A methionine on a helix, with charged side chains close by, was the landmark of this site on the head-tail adaptor protein from Brevundimonas.

Target sequence: MTMADREARMLDAIYRVYGLQALWTPAAAGPVTTPVVRYQTQDDVAGLGQSEILMRSEVLFWRASDEQRPTDPGQGDLVEVTRPSGALFSYRVLSDPRLEPEGLEWRCVVQLLTV

Starting minibinder, 94 residues: SERERLVRQASDLLNFLIAQLPIDADAANNQVDSEDLSEMLRDIRQQLEASASSSSEDFERALYLFRRAIRALDSDDPRVKRLRRLARELPRAA

Structure prediction before any mutation:
């Protein structure tokens, strides 16, 4: 079994626990899709001269293998996520999605929309 | 060795986290079956333990999977934060 196969099985288990059903509406013309996403806040450190600045980002991940993955996702897309509690959260995509180095997940930065 | 000491700390934290899954109730369904995740984390723990006194290649492979799994877990749990710190220290340990 390859390391890639092991990572895929690991992600199966992770998405079973943390995966959230989403409705992904493109800003441009295109189909609405229903991927399973996972949400994280990530603390990034940026070096600016002699100091480090902690930057907190909200990010969404989804599987490259998800048949319901967004077709041509991009900045400005709307992602509506239903949490396990039933609460609905709406996010705007802030960055063009990028495939993670392992090739197994996409990632993008999002912003929670206040309602 | 320092590697073995740090692996012991990581192993103890993983064992405790596995007993408490899901790690963050807000991120997970209350009734979600976490057995597959628990099994995966136990496997990672066992491989990390077995590799601590083994070849550097075995350790690097076990460490890679450990780091990938910890990155994917919910970051708000202080035990996950400690595991992430250990994951940064382990590559430096001899």
């Amino acid at each position: 079994m390859t390391m890639a196969d092991r990572e895929a099985r690991m992600l199966d288990a992770i998405y079973r626990v943390y995966g959230l059903q989403a409705l992904w509406t493109p800003a441009a013309a295109g189909p609405v899709t229903t991927p399973v996403v996972r949400y994280q806040t990530q603390d990034d450190v940026a070096g600016l001269g002699q100091s480090e600045i902690l930057m907190r980002s909200e990010v969404l991940f989804w599987r490259a293998s998800d048949e319901q993955r967004p077709t041509d996702p991009g900045q400005g897309d709307l992602v509506e996520v239903t949490r396990p509690s039933g609460a609905l959260f709406s996010y705007r995509v802030l960055s063009d999605p990028r495939l993670e180095p392992e090739g197994l997940e996409w990632r993008c930065v999002v912003q929670l929309l206040t309602v | 060795s320092e590697r073995e000491r740090l692996v012991r700390q990581a192993s103890d934290l993983l064992n405790f986290l596995i007993a408490q899954l899901p790690i963050d109730a807000d991120a997970a369904n209350n009734q979600v079956d976490s057995e597959d995740l628990s099994e995966m984390l136990r496997d990672i723990r066992q491989q990390l333990e077995a590799s601590a006194s083994s070849s550097s290649e075995d350790f690097e492979r076990a460490l890679y999977l450990f780091r990938r799994a910890i990155r994917a877990l919910d970051s708000d749990d202080p035990r996950v934060k400690r595991l992430r710190r250990l994951a940064r220290e382990l590559p430096r340990a001899a």

All structures and effects described here were computed, and none was measured.

In the starting model, binder Met40 and Arg68 lay against that methionine, target Met10, while binder Leu37 and Ala72 covered the neighbouring target Ala13, Ile14 and Val17. Salt bridges surrounded this hydrophobic patch, and the binder's backbone at the end of helix 3 hydrogen-bonded to target Gln40. Each mutant was made from the best binder so far, the incumbent.

The first mutant was R71Q, in helix 3. Binder Arg71 had a backbone hydrogen bond to target Gln40 and a salt bridge to target Glu100, but also sat near target Arg107. The change was predicted to be beneficial and was kept. Gln71 retained the backbone bond, and binder Ser75 and Asp26 picked up target Thr41 and Arg83, respectively. Relief from the repulsion between arginines may have outweighed the lost salt bridge.

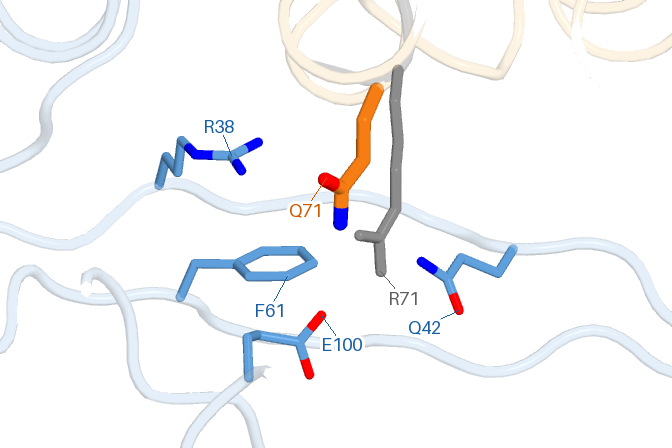
R71Q, with the old side chain in gray, the new one in orange, and target Arg38, Gln42, Phe61 and Glu100 in blue. Dashes in these pictures mark polar contacts in a single prediction; the description keeps to bonds found in a majority of the models.

K81M replaced a helix 4 lysine that had no stable contact with the target. This mutant was predicted to bind more weakly and was dropped. Met81 found no partner either, and although binder Asp74 gained contact with target Tyr18, the binder lost packing on target Val17 and salt bridges to target Glu102 and Arg56. The effect was presumably indirect.

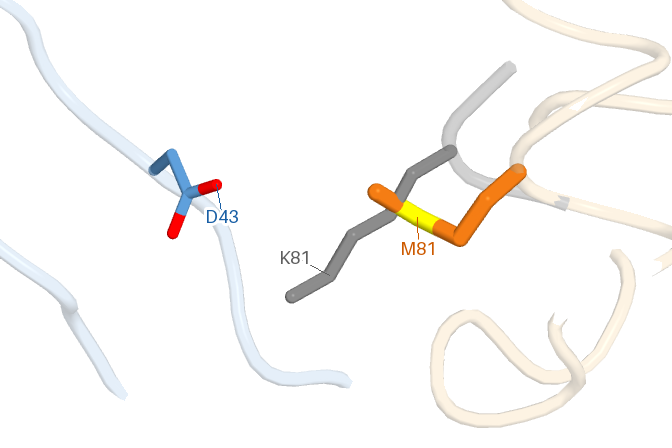
K81M, shown with the target's Asp43.

Next came N30K+Y64W+R84E. Binder Asn30, in a loop, had rested on target Pro84 and bonded to its backbone, and binder Arg84 had grazed target Gln40. Binder Tyr64, in helix 3, had lain against target Met3, Glu7 and Glu102, hydrogen-bonding to Glu7. Predicted affinity was far lower, so the incumbent stayed. Trp64 kept the packing without the hydrogen bond, Lys30 only brushed target Val17, and Glu84 made no lasting contact. Lost hydrogen bonds plausibly contributed, but no single change could be blamed.

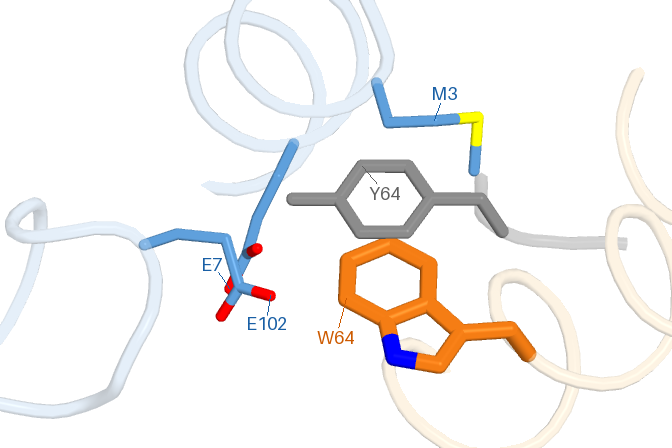
Y64W among target Met3, Glu7 and Glu102.

V32I enlarged a binder loop valine that leaned on target Val17. It was predicted to weaken binding and was discarded. Ile32 had no persistent contact, and binder Lys81 came near the like-charged target Arg56. The loop may have been unable to seat the extra methyl group against the target.

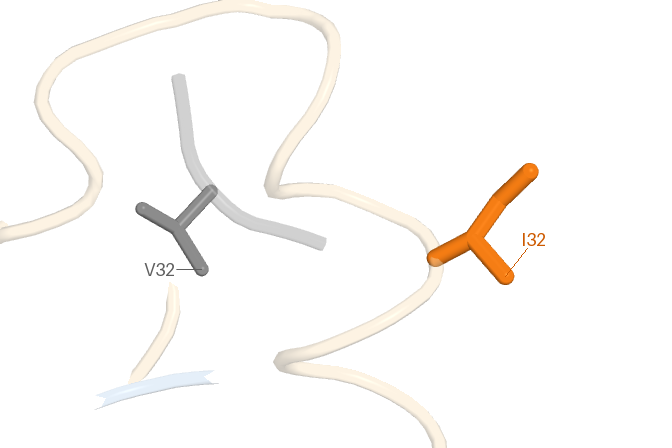
V32I, with the old binder laid onto the new pose and no target residue near enough to draw.

With A72R, the change fell at the end of helix 3, where the alanine touched target Ile14 and made a backbone bond to target Gln40. The mutant was predicted to bind more tightly and became the incumbent. Arg72 lay along target Leu11, Ile14 and Arg38, made a backbone bond to Arg38, and formed a salt bridge with target Glu105. Arginine has a greasy stem and a charged tip, and using both probably compensated for the nearby positive charge of Arg38.

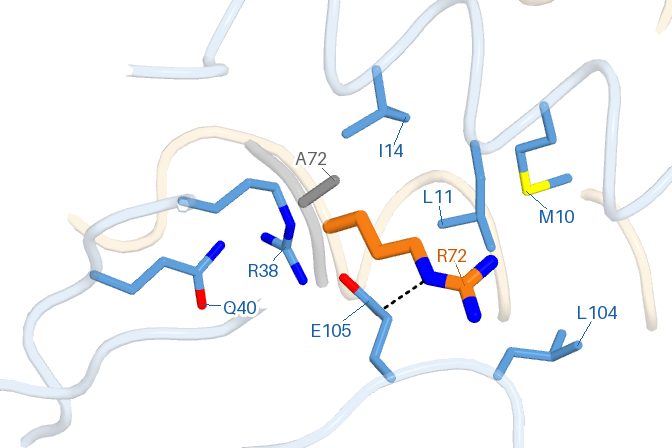
A72R, surrounded by target Met10, Leu11, Ile14, Arg38, Gln40, Leu104 and Glu105.

Q47D altered a helix 2 glutamine that by then only skimmed target Arg6. It was predicted to be neutral and was not kept. Asp47 formed a salt bridge with that arginine, but the binder lost packing on target Arg16 and Glu7. These may have cancelled, and a surface salt bridge often gains little because both charges must shed water.

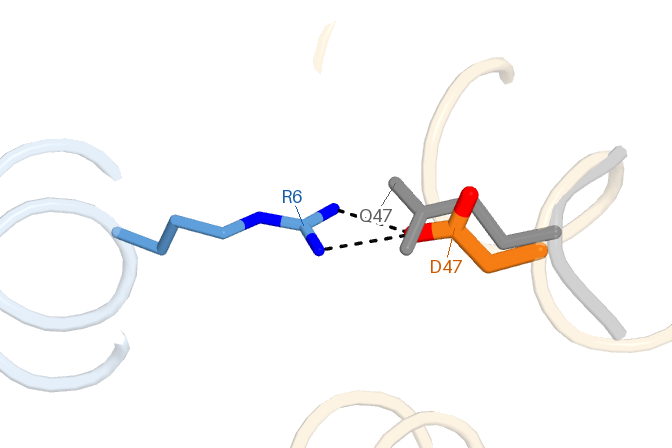
Q47D beside target Arg6.

E49K reversed a charge on helix 2, at a glutamate with no regular target partner. Predicted affinity was about the same, and the incumbent stood. Lys49 also stayed clear of the target, which likely explained the indifference.

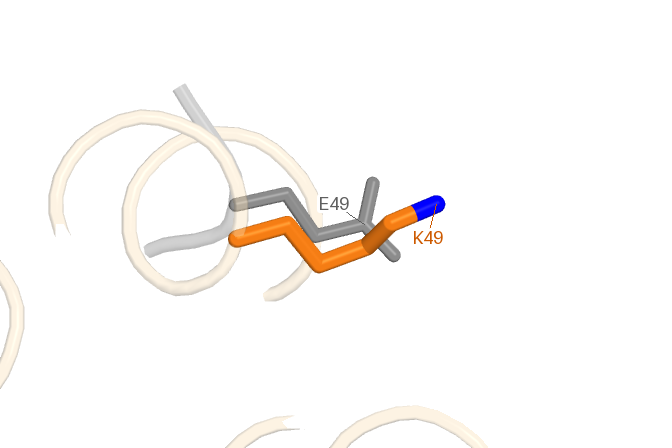
E49K, with no target residue within drawing range.

In L21I+D74P+A94V, binder Leu21 of helix 1 and the loop residue Asp74 had both been marginally in touch with target Tyr18, while the binder's terminal Ala94 had no steady partner. The set was predicted to be neutral and was left behind. Pro74 settled against Tyr18 and Ile21 remained peripheral, while binder Asp76 lost its hydrogen bond to target Thr41. Gains and losses may have balanced.

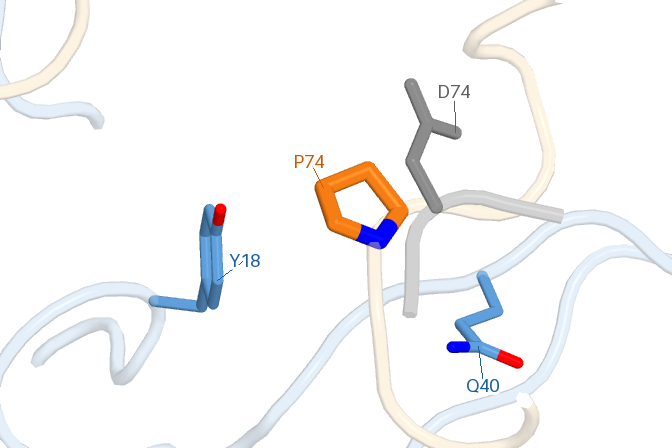
D74P with target Tyr18 and Gln40.

L37I swapped in an isomer on helix 2, where the leucine covered target Ala13, Ile14 and Val17. It was predicted to be strongly deleterious, and leucine was retained. Ile37 no longer reached Val17, binder Arg68 came off target Met10, and binder Asp76 let go of target Thr41. Isoleucine branches closer to the backbone, so the result suggested that shape mattered here beyond hydrophobicity.

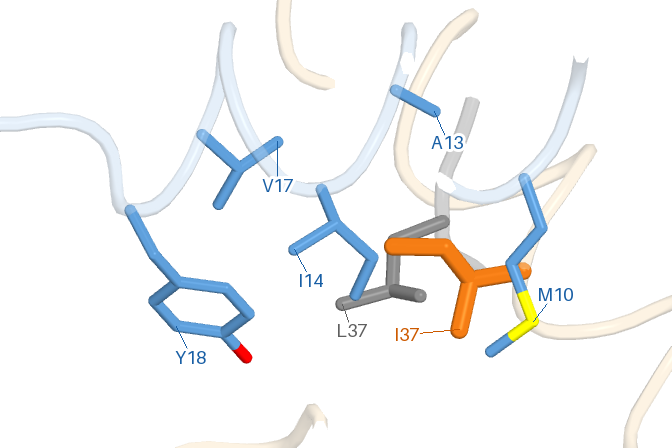
L37I facing target Met10, Ala13, Ile14, Val17 and Tyr18.

D76M replaced the loop aspartate that hydrogen-bonded to target Thr41. Binding was predicted to be essentially unchanged, and the incumbent remained. Met76 made only glancing contact with the threonine, so that hydrogen bond seemed dispensable in this pose.

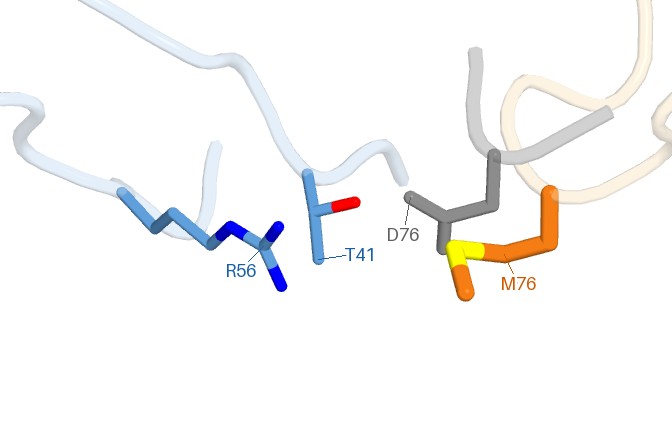
D76M near target Thr41 and Arg56.

A62Q+L73M+S75E spanned helix 3 and the following loop. Binder Ala62 had no firm contact, binder Leu73 lay on target Tyr18 with a backbone bond to target Gln40, and binder Ser75 bonded to the backbone of target Thr41. The combination was predicted to be neutral and was not adopted. Gln62 hydrogen-bonded to target Arg6, Met73 preserved leucine's contacts, and Glu75 added packing on Gln40 and further bonding to Thr41. Packing lost on target Met3 and Glu7 may have helped offset these additions.

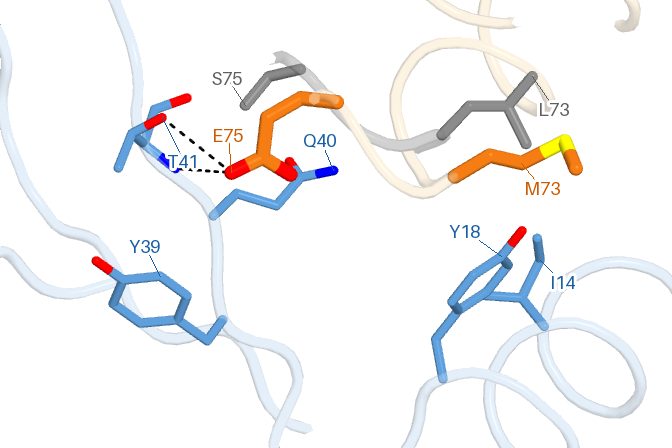
S75E and L73M with target Ile14, Tyr18, Tyr39, Gln40 and Thr41.

S34N+R72A+D76I took away binder Arg72, with its contacts to target Leu11, Ile14, Arg38 and Glu105. It also replaced a helix 2 serine that grazed target Val17 and the aspartate bonded to target Thr41. This mutant was predicted to bind far more weakly and was rejected. Ala72 reached only target Ile14 and Gln40, and Asn34 and Ile76 made faint contacts. Given the earlier A72R result, losing the arginine was the likeliest cause, though the other changes could have contributed.

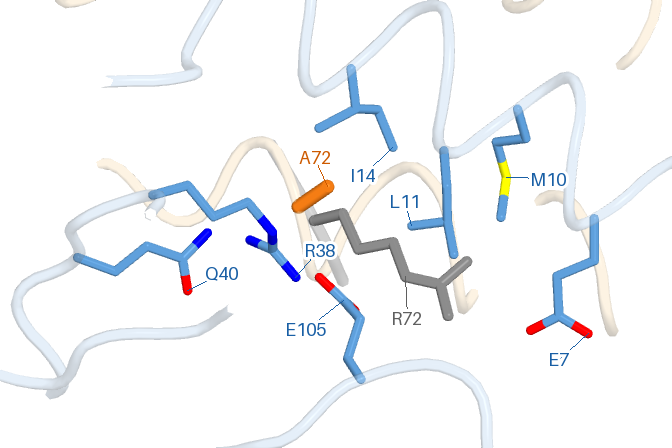
R72A amid target Glu7, Met10, Leu11, Ile14, Arg38, Gln40 and Glu105.

N30W put a large aromatic ring at a loop asparagine that no longer held any stable target contact. Predicted affinity hardly moved, and the asparagine stayed. Trp30 just brushed target Leu20, probably burying too little surface to matter.

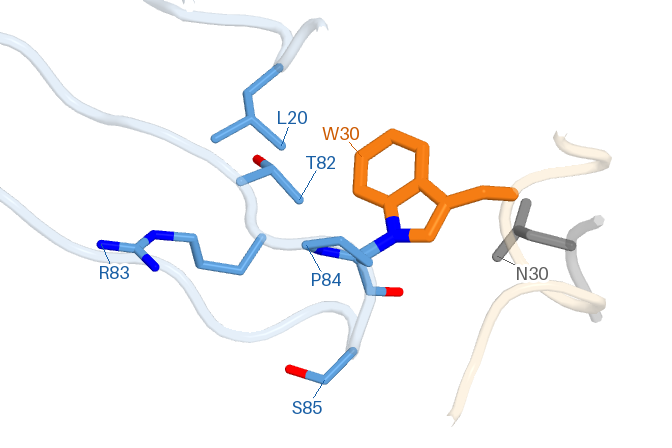
N30W with target Leu20, Thr82, Arg83, Pro84 and Ser85.

M40L+A69S+D74P changed binder Met40 of helix 2 and Ala69 of helix 3, both resting on target Met10, along with binder Asp74 at the edge of target Tyr18. Together they were predicted to strengthen binding, and this mutant became the incumbent. The binder shifted on the target. Leu40 now covered target Ala13, Ile14, Val17 and Tyr18, while binder Ser69 and Ile44 contacted Met10. Binder Pro74, Val32 and Leu37 gathered around Tyr18, and binder Asp36 lost its salt bridge to target Arg16. Better enclosure of the tyrosine ring was a plausible reason for the gain. No change was isolated, however, and D74P had already appeared in a neutral set.

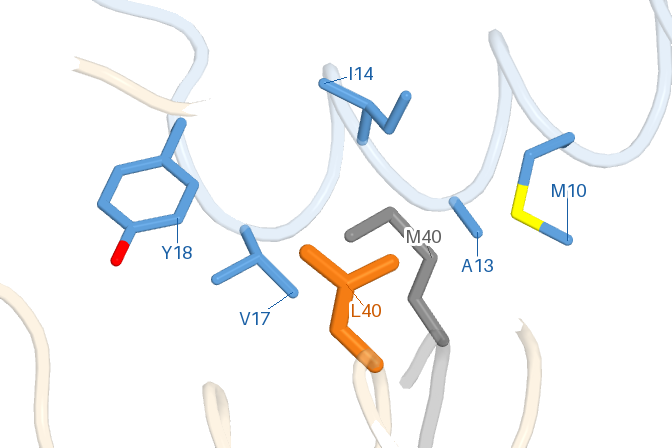
M40L, with the old binder laid onto the new pose, against target Met10, Ala13, Ile14, Val17 and Tyr18.

S75E was then tried alone, at a loop serine that now hydrogen-bonded to both the backbone and side chain of target Thr41. The change was predicted to be neutral and was passed over. Glu75 gave up those bonds and only skimmed target Arg56, again suggesting that bonds to Thr41 contributed little.

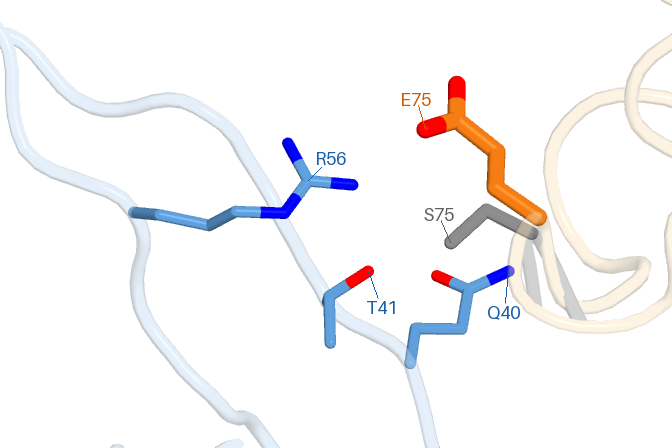
S75E alongside target Gln40, Thr41 and Arg56.

D12V+D33N+L73M replaced binder Asp12 in helix 1 and Asp33 in a loop, neither steadily engaged, plus binder Leu73, which now spanned target Ile14 and Tyr18. The set was predicted to be deleterious, and the incumbent held. Met73 kept Tyr18 and its backbone bond to target Gln40 but lost Ile14, and binder Asp76 parted from target Tyr39 and Arg83. Leucine may have fitted the shifted pose better, which would square with L73M appearing in a neutral set earlier. Val12 and Asn33 stayed off the target, though indirect effects from them could not be excluded.

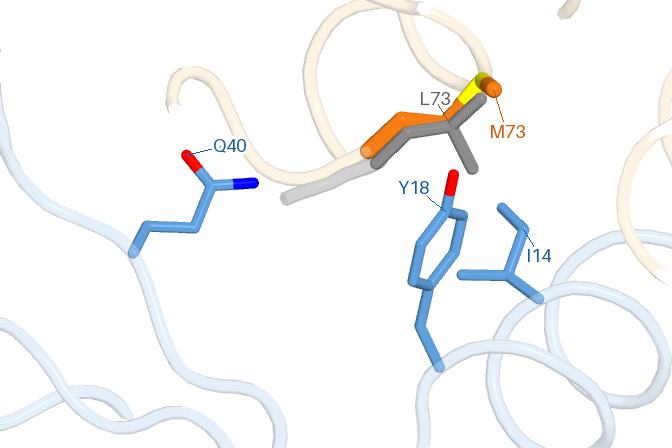
L73M next to target Ile14, Tyr18 and Gln40.

D36E lengthened a helix 2 aspartate that lightly touched target Val17. No real difference in affinity was predicted, and the change was not taken up. Glu36 made the same slight contact, and the extra reach apparently found no charged partner.

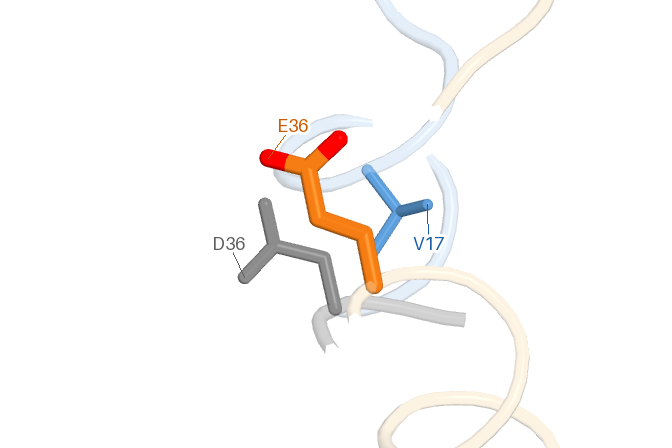
D36E with target Val17.

The best design overall was the incumbent carrying M40L+A69S+R71Q+A72R+D74P. It was predicted to bind far more tightly than the starting design, and its interface was modelled with confidence.

Final sequence: SERERLVRQASDLLNFLIAQLPIDADAANNQVDSEDLSELLRDIRQQLEASASSSSEDFERALYLFRRSIQRLPSDDPRVKRLRRLARELPRAA

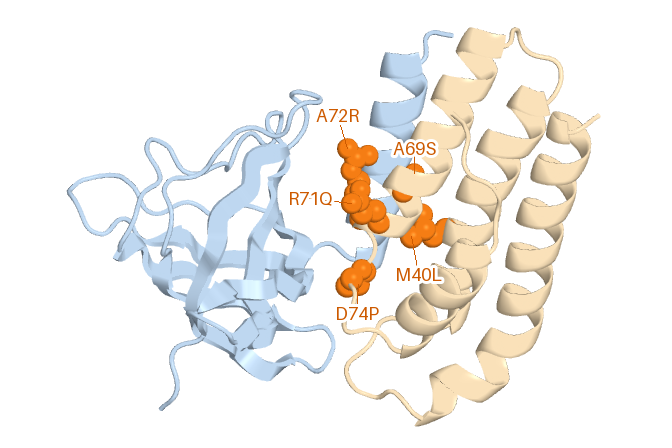
The final complex, with the target in pale blue, the binder in pale orange and side chains that differ from the start as orange spheres.

Overall, the predictions favored closely fitted aliphatic side chains over the target's helical patch of Met10, Ala13, Ile14, Val17 and Tyr18. On the binder, that meant Val32, Leu37, Leu40, Leu73 and Pro74 around the tyrosine, with Ile44, Leu65 and the small Ser69 at the methionine. Of these, only Val32 and Leu37 were supported by changes tested alone.

Beside the patch, the predictions favored arginine at binder position 72, its stem on target Leu11 and Ile14 and its tip among target Glu7, Glu102 and Glu105. Binder Arg68 also paired with target glutamates, whereas position 71, where arginine had approached target Arg107, did better as an uncharged glutamine. The backbone of binder residues 71 to 73 fastened this region to target Arg38 and Gln40.

The predictions disfavored isoleucine at binder positions 32 and 37, methionine in place of binder Lys81, and the combinations that removed binder Arg72 or Tyr64. They gave little reward for extra polar contacts at the rim, such as those to target Arg6 or Thr41.